Student: How can a nanobody grip a site where greasy helical side chains lie beside polar loops and the exposed end of a chain? The target is an antitoxin Xre-like helix-turn-helix domain-containing protein from Idiomarinaceae.

Target sequence: MSYALSVNPIVFKERNNAYTLNDDQVAVSRFKRILEEWGVQPALWANILVGISIQTIEAPEQKLDQRLTPDQRERLFLVASYDDALKALFLQEQHRREWIQNKHQSLDGYSPLDILTCGSLLAMDELNDYLQRIIRS

Starting nanobody: EVQLVESGGGLVQAGGSLRLSCAASGSSLFSGLVRWYRQAPGKQRELVASIAADGTIKYVDSVKGRFTISRDNAENTLYLQMNSLKPEDTAVYYCWDALVALTFGGYWGQGTQVTVSS

Backbone model:
Amino acid sequence: MSYALSVNPIVFKERNNAYTLNDDQVAVSRFKRILEEWGVQPALWANILVGISIQTIEAPEQKLDQRLTPDQRERLFLVASYDDALKALFLQEQHRREWIQNKHQSLDGYSPLDILTCGSLLAMDELNDYLQRIIRS
Amino acid sequence: EVQLVESGGGLVQAGGSLRLSCAASGSSLFSGLVRWYRQAPGKQRELVASIAADGTIKYVDSVKGRFTISRDNAENTLYLQMNSLKPEDTAVYYCWDALVALTFGGYWGQGTQVTVSS
């Protein structure tokens, strides 16, 4: 363990317990907007936010009726983190979109979209570590 | 495979000037975050200068006022103008581009050697 292991279990629990249903609805709305900007088809959204239906993601303010799990919140946080990182790296939306969708040698020939849609939170966290390392390099 | 090609290094007396260039074969780059790094023997590679995606330019303190980073998007080239060179500037200099870095991971060109004699 000790990947970027600054995770304090008490702080993690406190933050997750502090999230309201409304906070979760807003976070899902942001997730939708980010995926739309990246050109990710709605059919794939539930592969990234595992356990939430496409219909709920399309209209979280009307259809999300229970609080998200910590796993689901981490997925939303990671996607927001990718968006922030890519905006720091590229001014143009098209470059960010292309990077998300295209296959890259540095990712063993996979695309970031392949990684996001595989269902693994660990894979999503590894992609975030990759982006942060490149920015800090 | 994409290559970043640094050039313009050489041997120069202290107080002299050099202009480094960085070109990429086979693609149009340098439109996002770009950087110059340097690595002296036995030391870690260090950031020298950057142009952020929004155009903001930053330098490490030791080169401020002496070095100027610039880019020419029409020529797809990144530059580092180095004036008032000091022996401590001796290093291999490397360019860095966000698209290349994200696509190939920490890929580095061969760099260009700068040697400043006292």

Tutor: It has to cover nonpolar surface while giving buried polar groups hydrogen-bond partners. All structures and binding effects here are computed, not measured, and may be mistaken. Numbering is sequential along each chain, with no antibody scheme. Changed residues are always the binder's, and the residues they touch are the target's.

Student: Take glycine in place of Ser31, in CDR1, with isoleucine in place of Ala53, in CDR2. Ser31 grazes target His95, and Ala53 rests on Phe90.

Tutor: Predicted affinity decreases sharply. Gly31 brushes Leu91 and Ile53 covers Ala88, Leu89 and Phe90, but binder Arg35 and Thr103 each lose a hydrogen bond. Isoleucine may nudge the binder out of register, though the two changes can't be separated here.

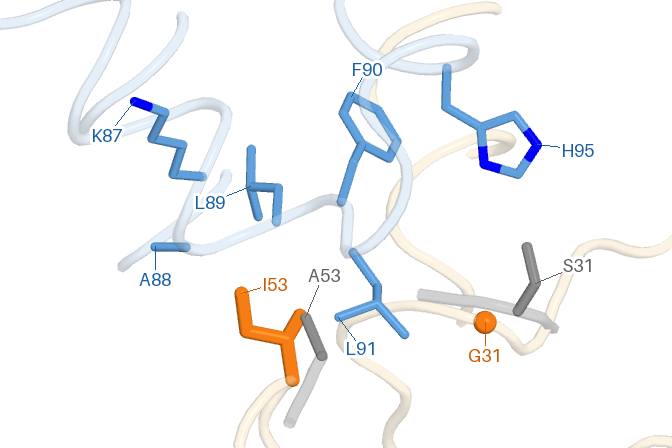
Isoleucine for Ala53 and glycine for Ser31 near target Lys87 to Leu91 and His95, with old side chains gray, new ones orange and target residues blue. Here and below, any dashes link polar atoms that lie close in one sampled model; some don't hold up in repeat predictions, and the text doesn't count them.

Student: In CDR3, what about glutamine in place of Trp96, isoleucine in place of Leu99 and aspartate in place of Thr103? Trp96 lies against target Ile134, Leu99 against Phe90, and Thr103 makes backbone hydrogen bonds with Gln105 and Ser106.

Tutor: That is a poorer predicted binder. Ile99 keeps Phe90, but Gln96 trades nonpolar packing for a hydrogen bond to Ser137, and Asp103 loses the backbone pairing. Binder Leu33 also loses its bond to Leu89. Any of these losses could contribute.

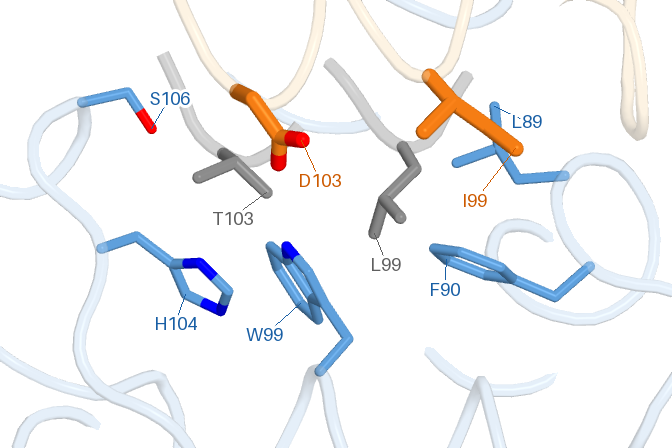
Aspartate for Thr103 and isoleucine for Leu99, with target Phe90, Trp99, His104 and Ser106.

Student: And tyrosine in place of Arg35? This CDR1 arginine hydrogen-bonds to the target's tail, through the backbone of Ile134, Ile135 and Ser137.

Tutor: It ranks far lower. Tyrosine only skims Ile135 and Ser137, and the bonds vanish. Arginine's positive, donor-rich tip probably suits the exposed carbonyls at this helix end as a single hydroxyl cannot.

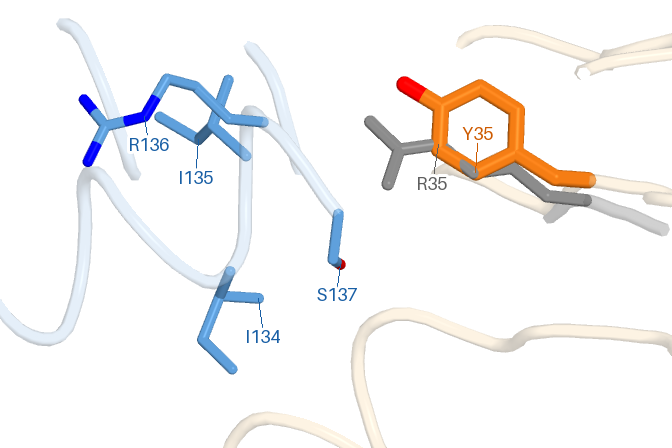
Tyrosine for Arg35 beside target Ile134 to Ser137.

Student: Consider arginine in place of Ala53, asparagine in place of Lys58 and lysine in place of Gly105. Ala53 sits on target Phe90, Lys58 has no lasting partner, and Gly105 grazes Ser106.

Tutor: Together they are predicted to be very damaging, leaving the start as the best design so far. Arg53 lies along Lys87 to Leu91 and bonds to the Lys87 backbone. Lys105 reaches Gln105 and Ser106, while Asn58 stays clear. These gains don't explain the drop, though confining charged groups may be costly.

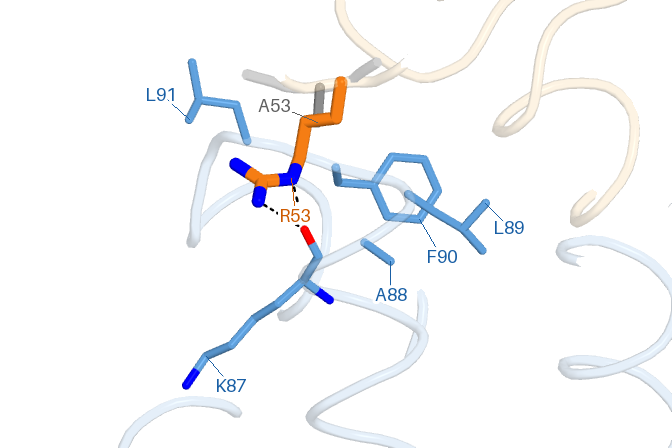
Arginine for Ala53 beside target Lys87 to Leu91.

Student: What does tryptophan in place of Leu99 do? The leucine leans on target Phe90.

Tutor: Predicted affinity increases, making this the best design so far. Binder Trp99 keeps the Phe90 contact, and its broad ring plausibly covers the aromatic partner better. Binder Leu102 also reaches Leu131, but it does so in some much poorer variants too.

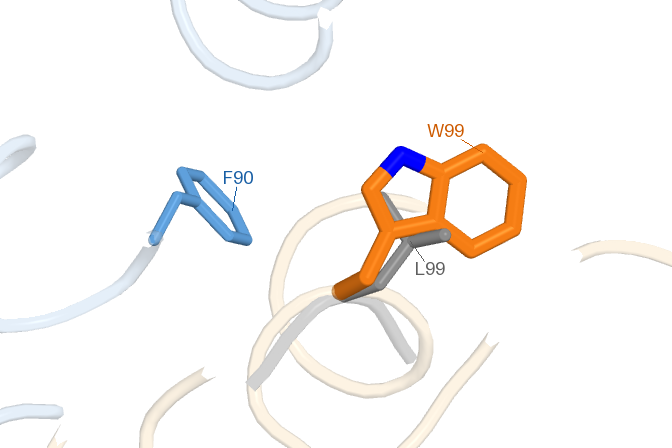
Tryptophan for Leu99 against target Phe90.

Student: On that design, how does glycine in place of Ser31 fare alone? The serine just brushes target Gln92 and His95.

Tutor: It is predicted to be tolerated, with no real gain, and isn't kept. Gly31 grazes Leu91, and binder Arg35 loses a bond to Ser137. The serine seems dispensable, which casts suspicion on Ile53 in the first variant.

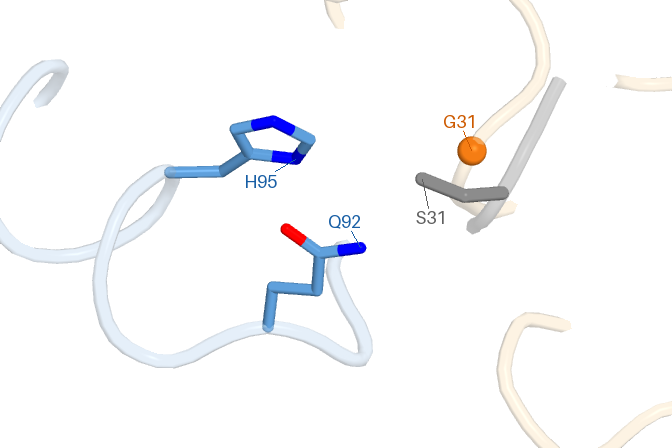
Glycine for Ser31 near target Gln92 and His95.

Student: How about tyrosine in place of Phe104, a CDR3 residue in light contact with target Gln105 and Ser106?

Tutor: It ranks about the same, so phenylalanine stays. Tyr104 settles against Gln105, but its hydroxyl finds no hydrogen bond on the target, which may be why little changes.

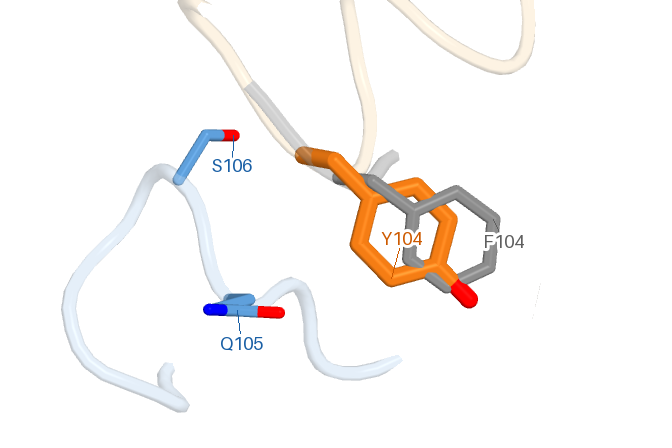
Tyrosine for Phe104 beside target Gln105 and Ser106.

Student: Take proline in place of Leu102. This CDR3 leucine nestles among target Leu89, Phe90, Trp99, Tyr130, Leu131 and Ile134, and its backbone bonds to Trp99 and Ser106.

Tutor: The result is a much poorer predicted binder. Pro102 makes no stable contact, and neighbouring binder Ala101 and Thr103 lose their backbone bonds as the loop's contacts shift. Proline is shorter, lacks an amide hydrogen and restricts the backbone, so it probably spoils both the pocket fit and the loop's shape.

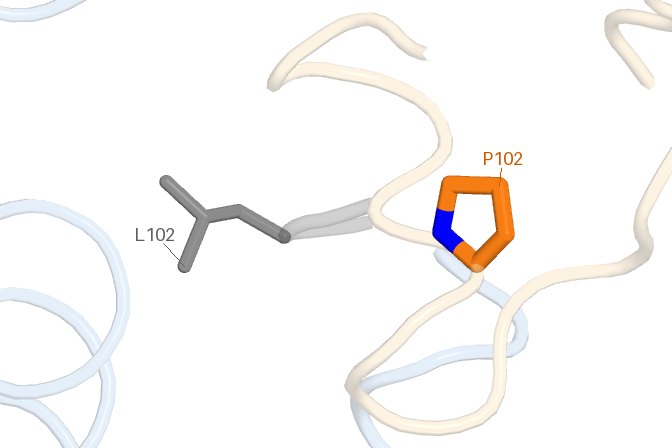
Proline for Leu102, with the old binder overlaid on the new pose and no target residue near enough to draw.

Student: And glycine in place of Phe104, whose ring only skims target Gln105 and Ser106?

Tutor: That ranks lower. The faint contacts persist, while binder Arg35 loses its bond to the Ser137 backbone. Since tyrosine is tolerated here, a ring may help by steadying CDR3 itself.

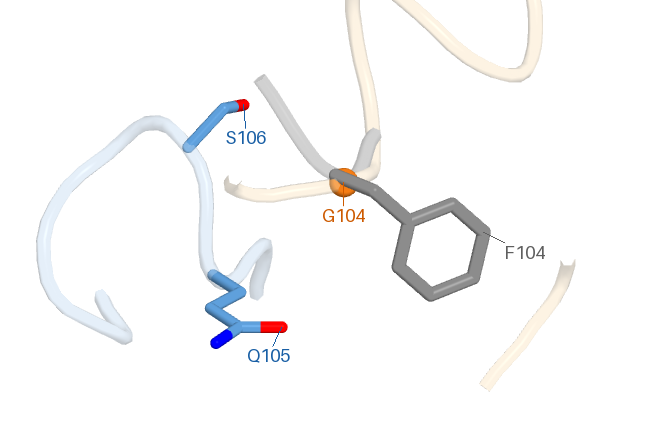
Glycine for Phe104 beside target Gln105 and Ser106.

Student: What of threonine in place of Phe30, glycine in place of Ser31 and valine in place of Ala53? Phe30, in CDR1, has no regular partner. Ser31 grazes target Gln92 and His95, and Ala53 now meets Leu89, Phe90 and Leu91.

Tutor: The set is predicted to be advantageous and joins binder Trp99 in the best design so far. Thr30 packs against His95 and hydrogen-bonds to it, Gly31 brushes Leu91, and Val53 adds Ala88. Binder Trp99 reaches His95 too. As glycine alone makes little difference, the new polar bond, valine's compact fit or both may be responsible.

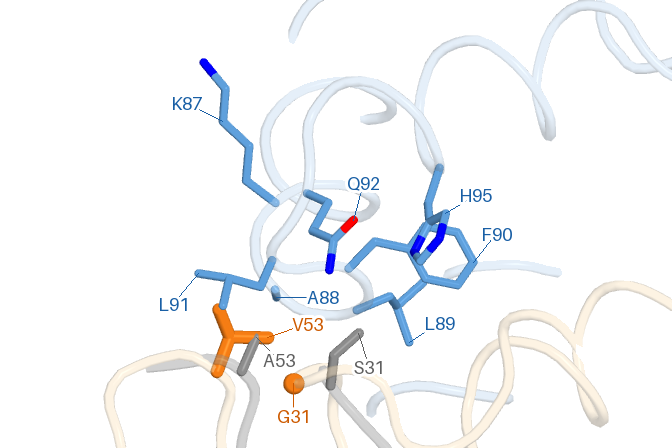
Valine for Ala53 and glycine for Ser31, with target Lys87 to Gln92 and His95.

Student: Suppose we put serine in place of Thr30 and phenylalanine in place of Val53. Thr30 holds target His95, and Val53 covers Ala88 to Leu91.

Tutor: Predicted affinity decreases steeply, and no reliable binding arrangement emerges. Serine retains a hydroxyl while the ring adds considerable bulk, so crowding at position 53 is plausible, but unproven.

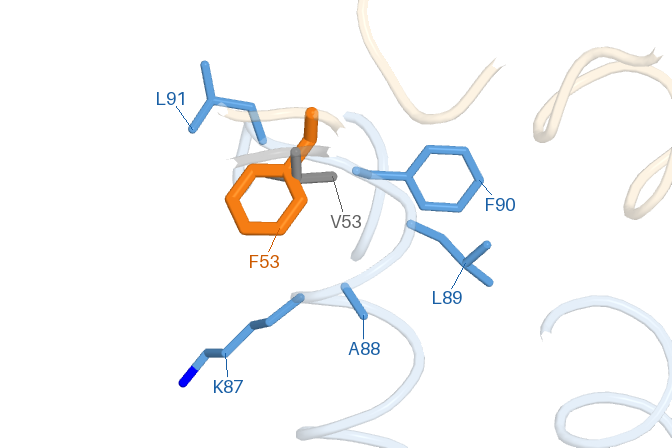
Phenylalanine for Val53 near target Lys87 to Leu91.

Student: What about isoleucine in place of Thr103, whose backbone pairs with target Gln105 and Ser106?

Tutor: It is a poorer predicted binder. Ile103 rests on His104 and keeps a bond to Ser106, but the backbone pairing goes. Binder Arg35 and Leu102 lose bonds despite gains elsewhere. The pairing also disappears with aspartate, so threonine's small, neutral, polar side chain may help position this stretch.

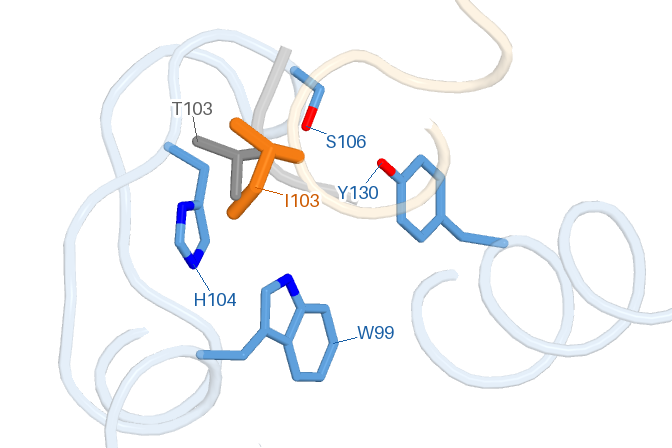
Isoleucine for Thr103 among target Trp99, His104, Ser106 and Tyr130.

Student: Take arginine in place of Ser27, isoleucine in place of Val53 and arginine in place of Gly105. Ser27, in CDR1, touches target His95, Val53 covers Ala88 to Leu91, and Gly105 grazes Ser106.

Tutor: This variant ranks much lower. Arg27 and Ile53 keep the same partners, and Arg105 bonds to the Ser106 backbone. However, binder Trp99 loses His95, and Arg35 its bond to Ile134. Isoleucine at 53 and a positive charge at 105 each recur in poor variants, suggesting a misfit, though neither appears alone.

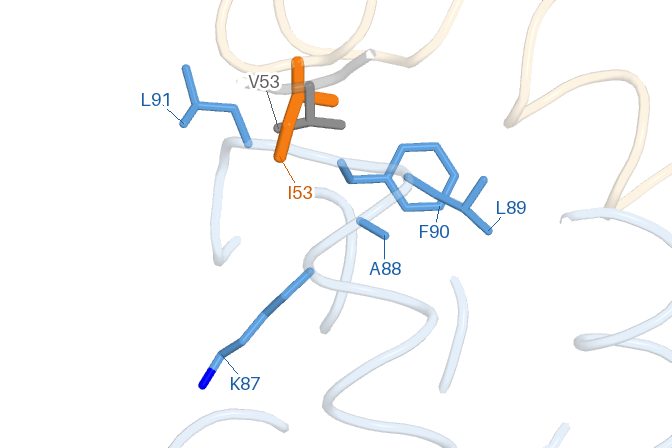
Isoleucine for Val53 beside target Lys87 to Leu91.

Student: And tyrosine in place of Phe104 with aspartate in place of Gly106? Phe104 now lies against target Gln105, while Gly106, also in CDR3, has no consistent partner.

Tutor: That is a better predicted binder and becomes the best design so far. Tyr104 only brushes Gln105 and Ser106, and Asp106 stays off the target, so contacts don't explain it. Tyrosine alone is neutral on an earlier design, so aspartate, or the pair, may act through loop shape or charge.

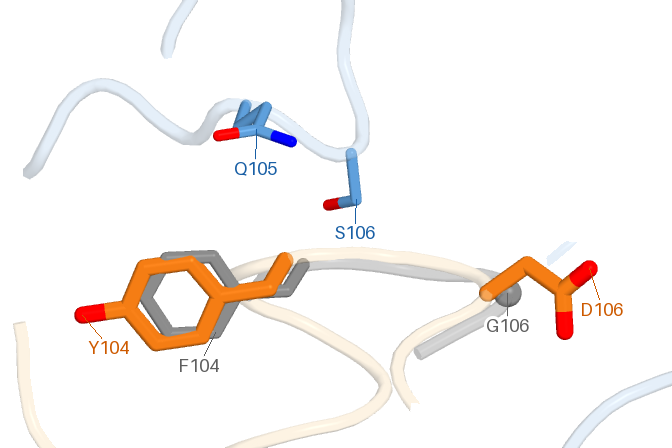
Tyrosine for Phe104 and aspartate for Gly106, with target Gln105 and Ser106.

Student: How do glutamine in place of Thr30 and tyrosine in place of Val53 fare? Thr30 still bonds to target His95, and Val53 spans Ala88 to Leu91.

Tutor: They are predicted to be severely damaging, with no trustworthy placement on the target. As with phenylalanine, a ring at 53 may not fit, but both variants also remove Thr30.

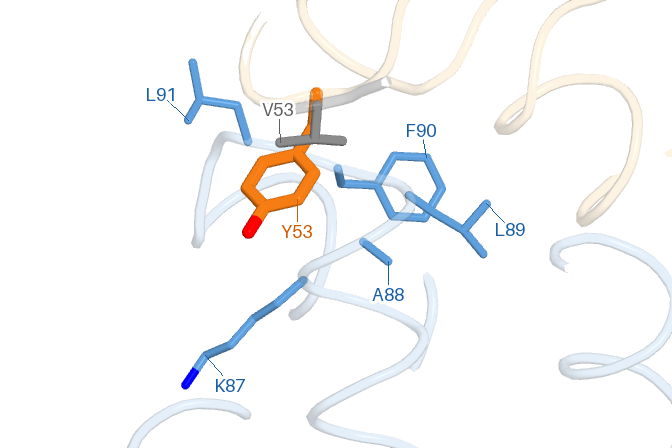
Tyrosine for Val53 near target Lys87 to Leu91.

Student: Consider histidine in place of Thr30, asparagine in place of Arg35 and glycine in place of Ala98. Thr30 holds target His95, Arg35 bonds to the Ile134 and Ile135 backbone, and Ala98, in CDR3, touches Leu89 and Phe90.

Tutor: Predicted affinity decreases greatly, and the docking is too uncertain to read contacts from. Asparagine probably can't match arginine's reach, consistent with the tyrosine result at 35, but the other changes may share the blame.

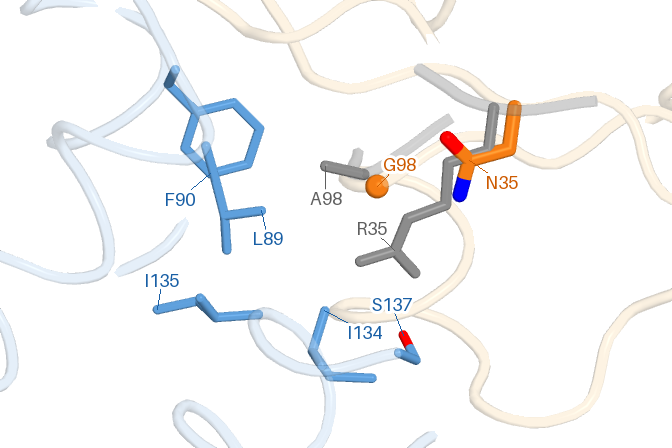
Asparagine for Arg35 and glycine for Ala98, with target Leu89, Phe90, Ile134, Ile135 and Ser137.

Student: Which design comes out best overall?

Tutor: The one carrying Thr30, Gly31, Val53, Trp99, Tyr104 and Asp106. It is a far better predicted binder than the start, with a confidently modelled interface.

Final nanobody: EVQLVESGGGLVQAGGSLRLSCAASGSSLTGGLVRWYRQAPGKQRELVASIAVDGTIKYVDSVKGRFTISRDNAENTLYLQMNSLKPEDTAVYYCWDAWVALTYGDYWGQGTQVTVSS

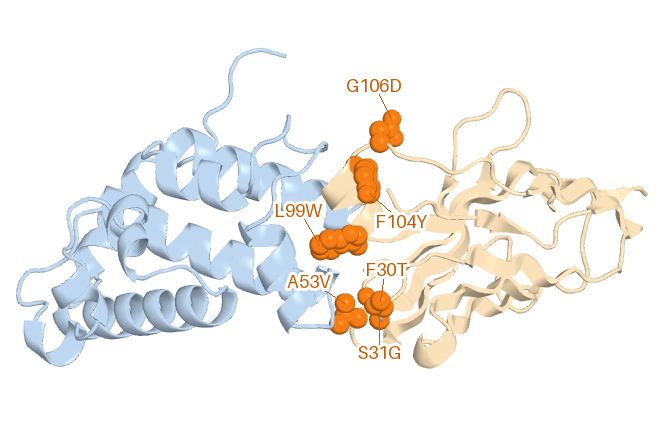
The whole final complex, with the target pale blue, the binder pale orange and side chains that differ from the start as orange spheres.

Student: So what does this target want from a binder?

Tutor: The predictions favor a nonpolar core: binder Leu102 in the pocket between target Leu89, Phe90, Trp99, Tyr130 and Ile134, with tryptophan at binder position 99 over Phe90. Binder Trp96 covers Ile134, and Leu33, Ala98 and a compact Val53 cover the stretch around Leu89.

Around that core, they favor hydrogen bonds from binder Arg35 to the target's tail, from Thr30 to His95, and from the Leu33 and Thr103 backbones to Leu89 and the Gln105 loop. They also favor an aromatic ring at binder position 104, with aspartate at 106.

They argue against replacing Arg35 or Thr103, and against proline at 102 or glycine at 104. More tentatively, since these changes never come alone, they discourage anything larger than valine at 53 and long positive side chains at 105.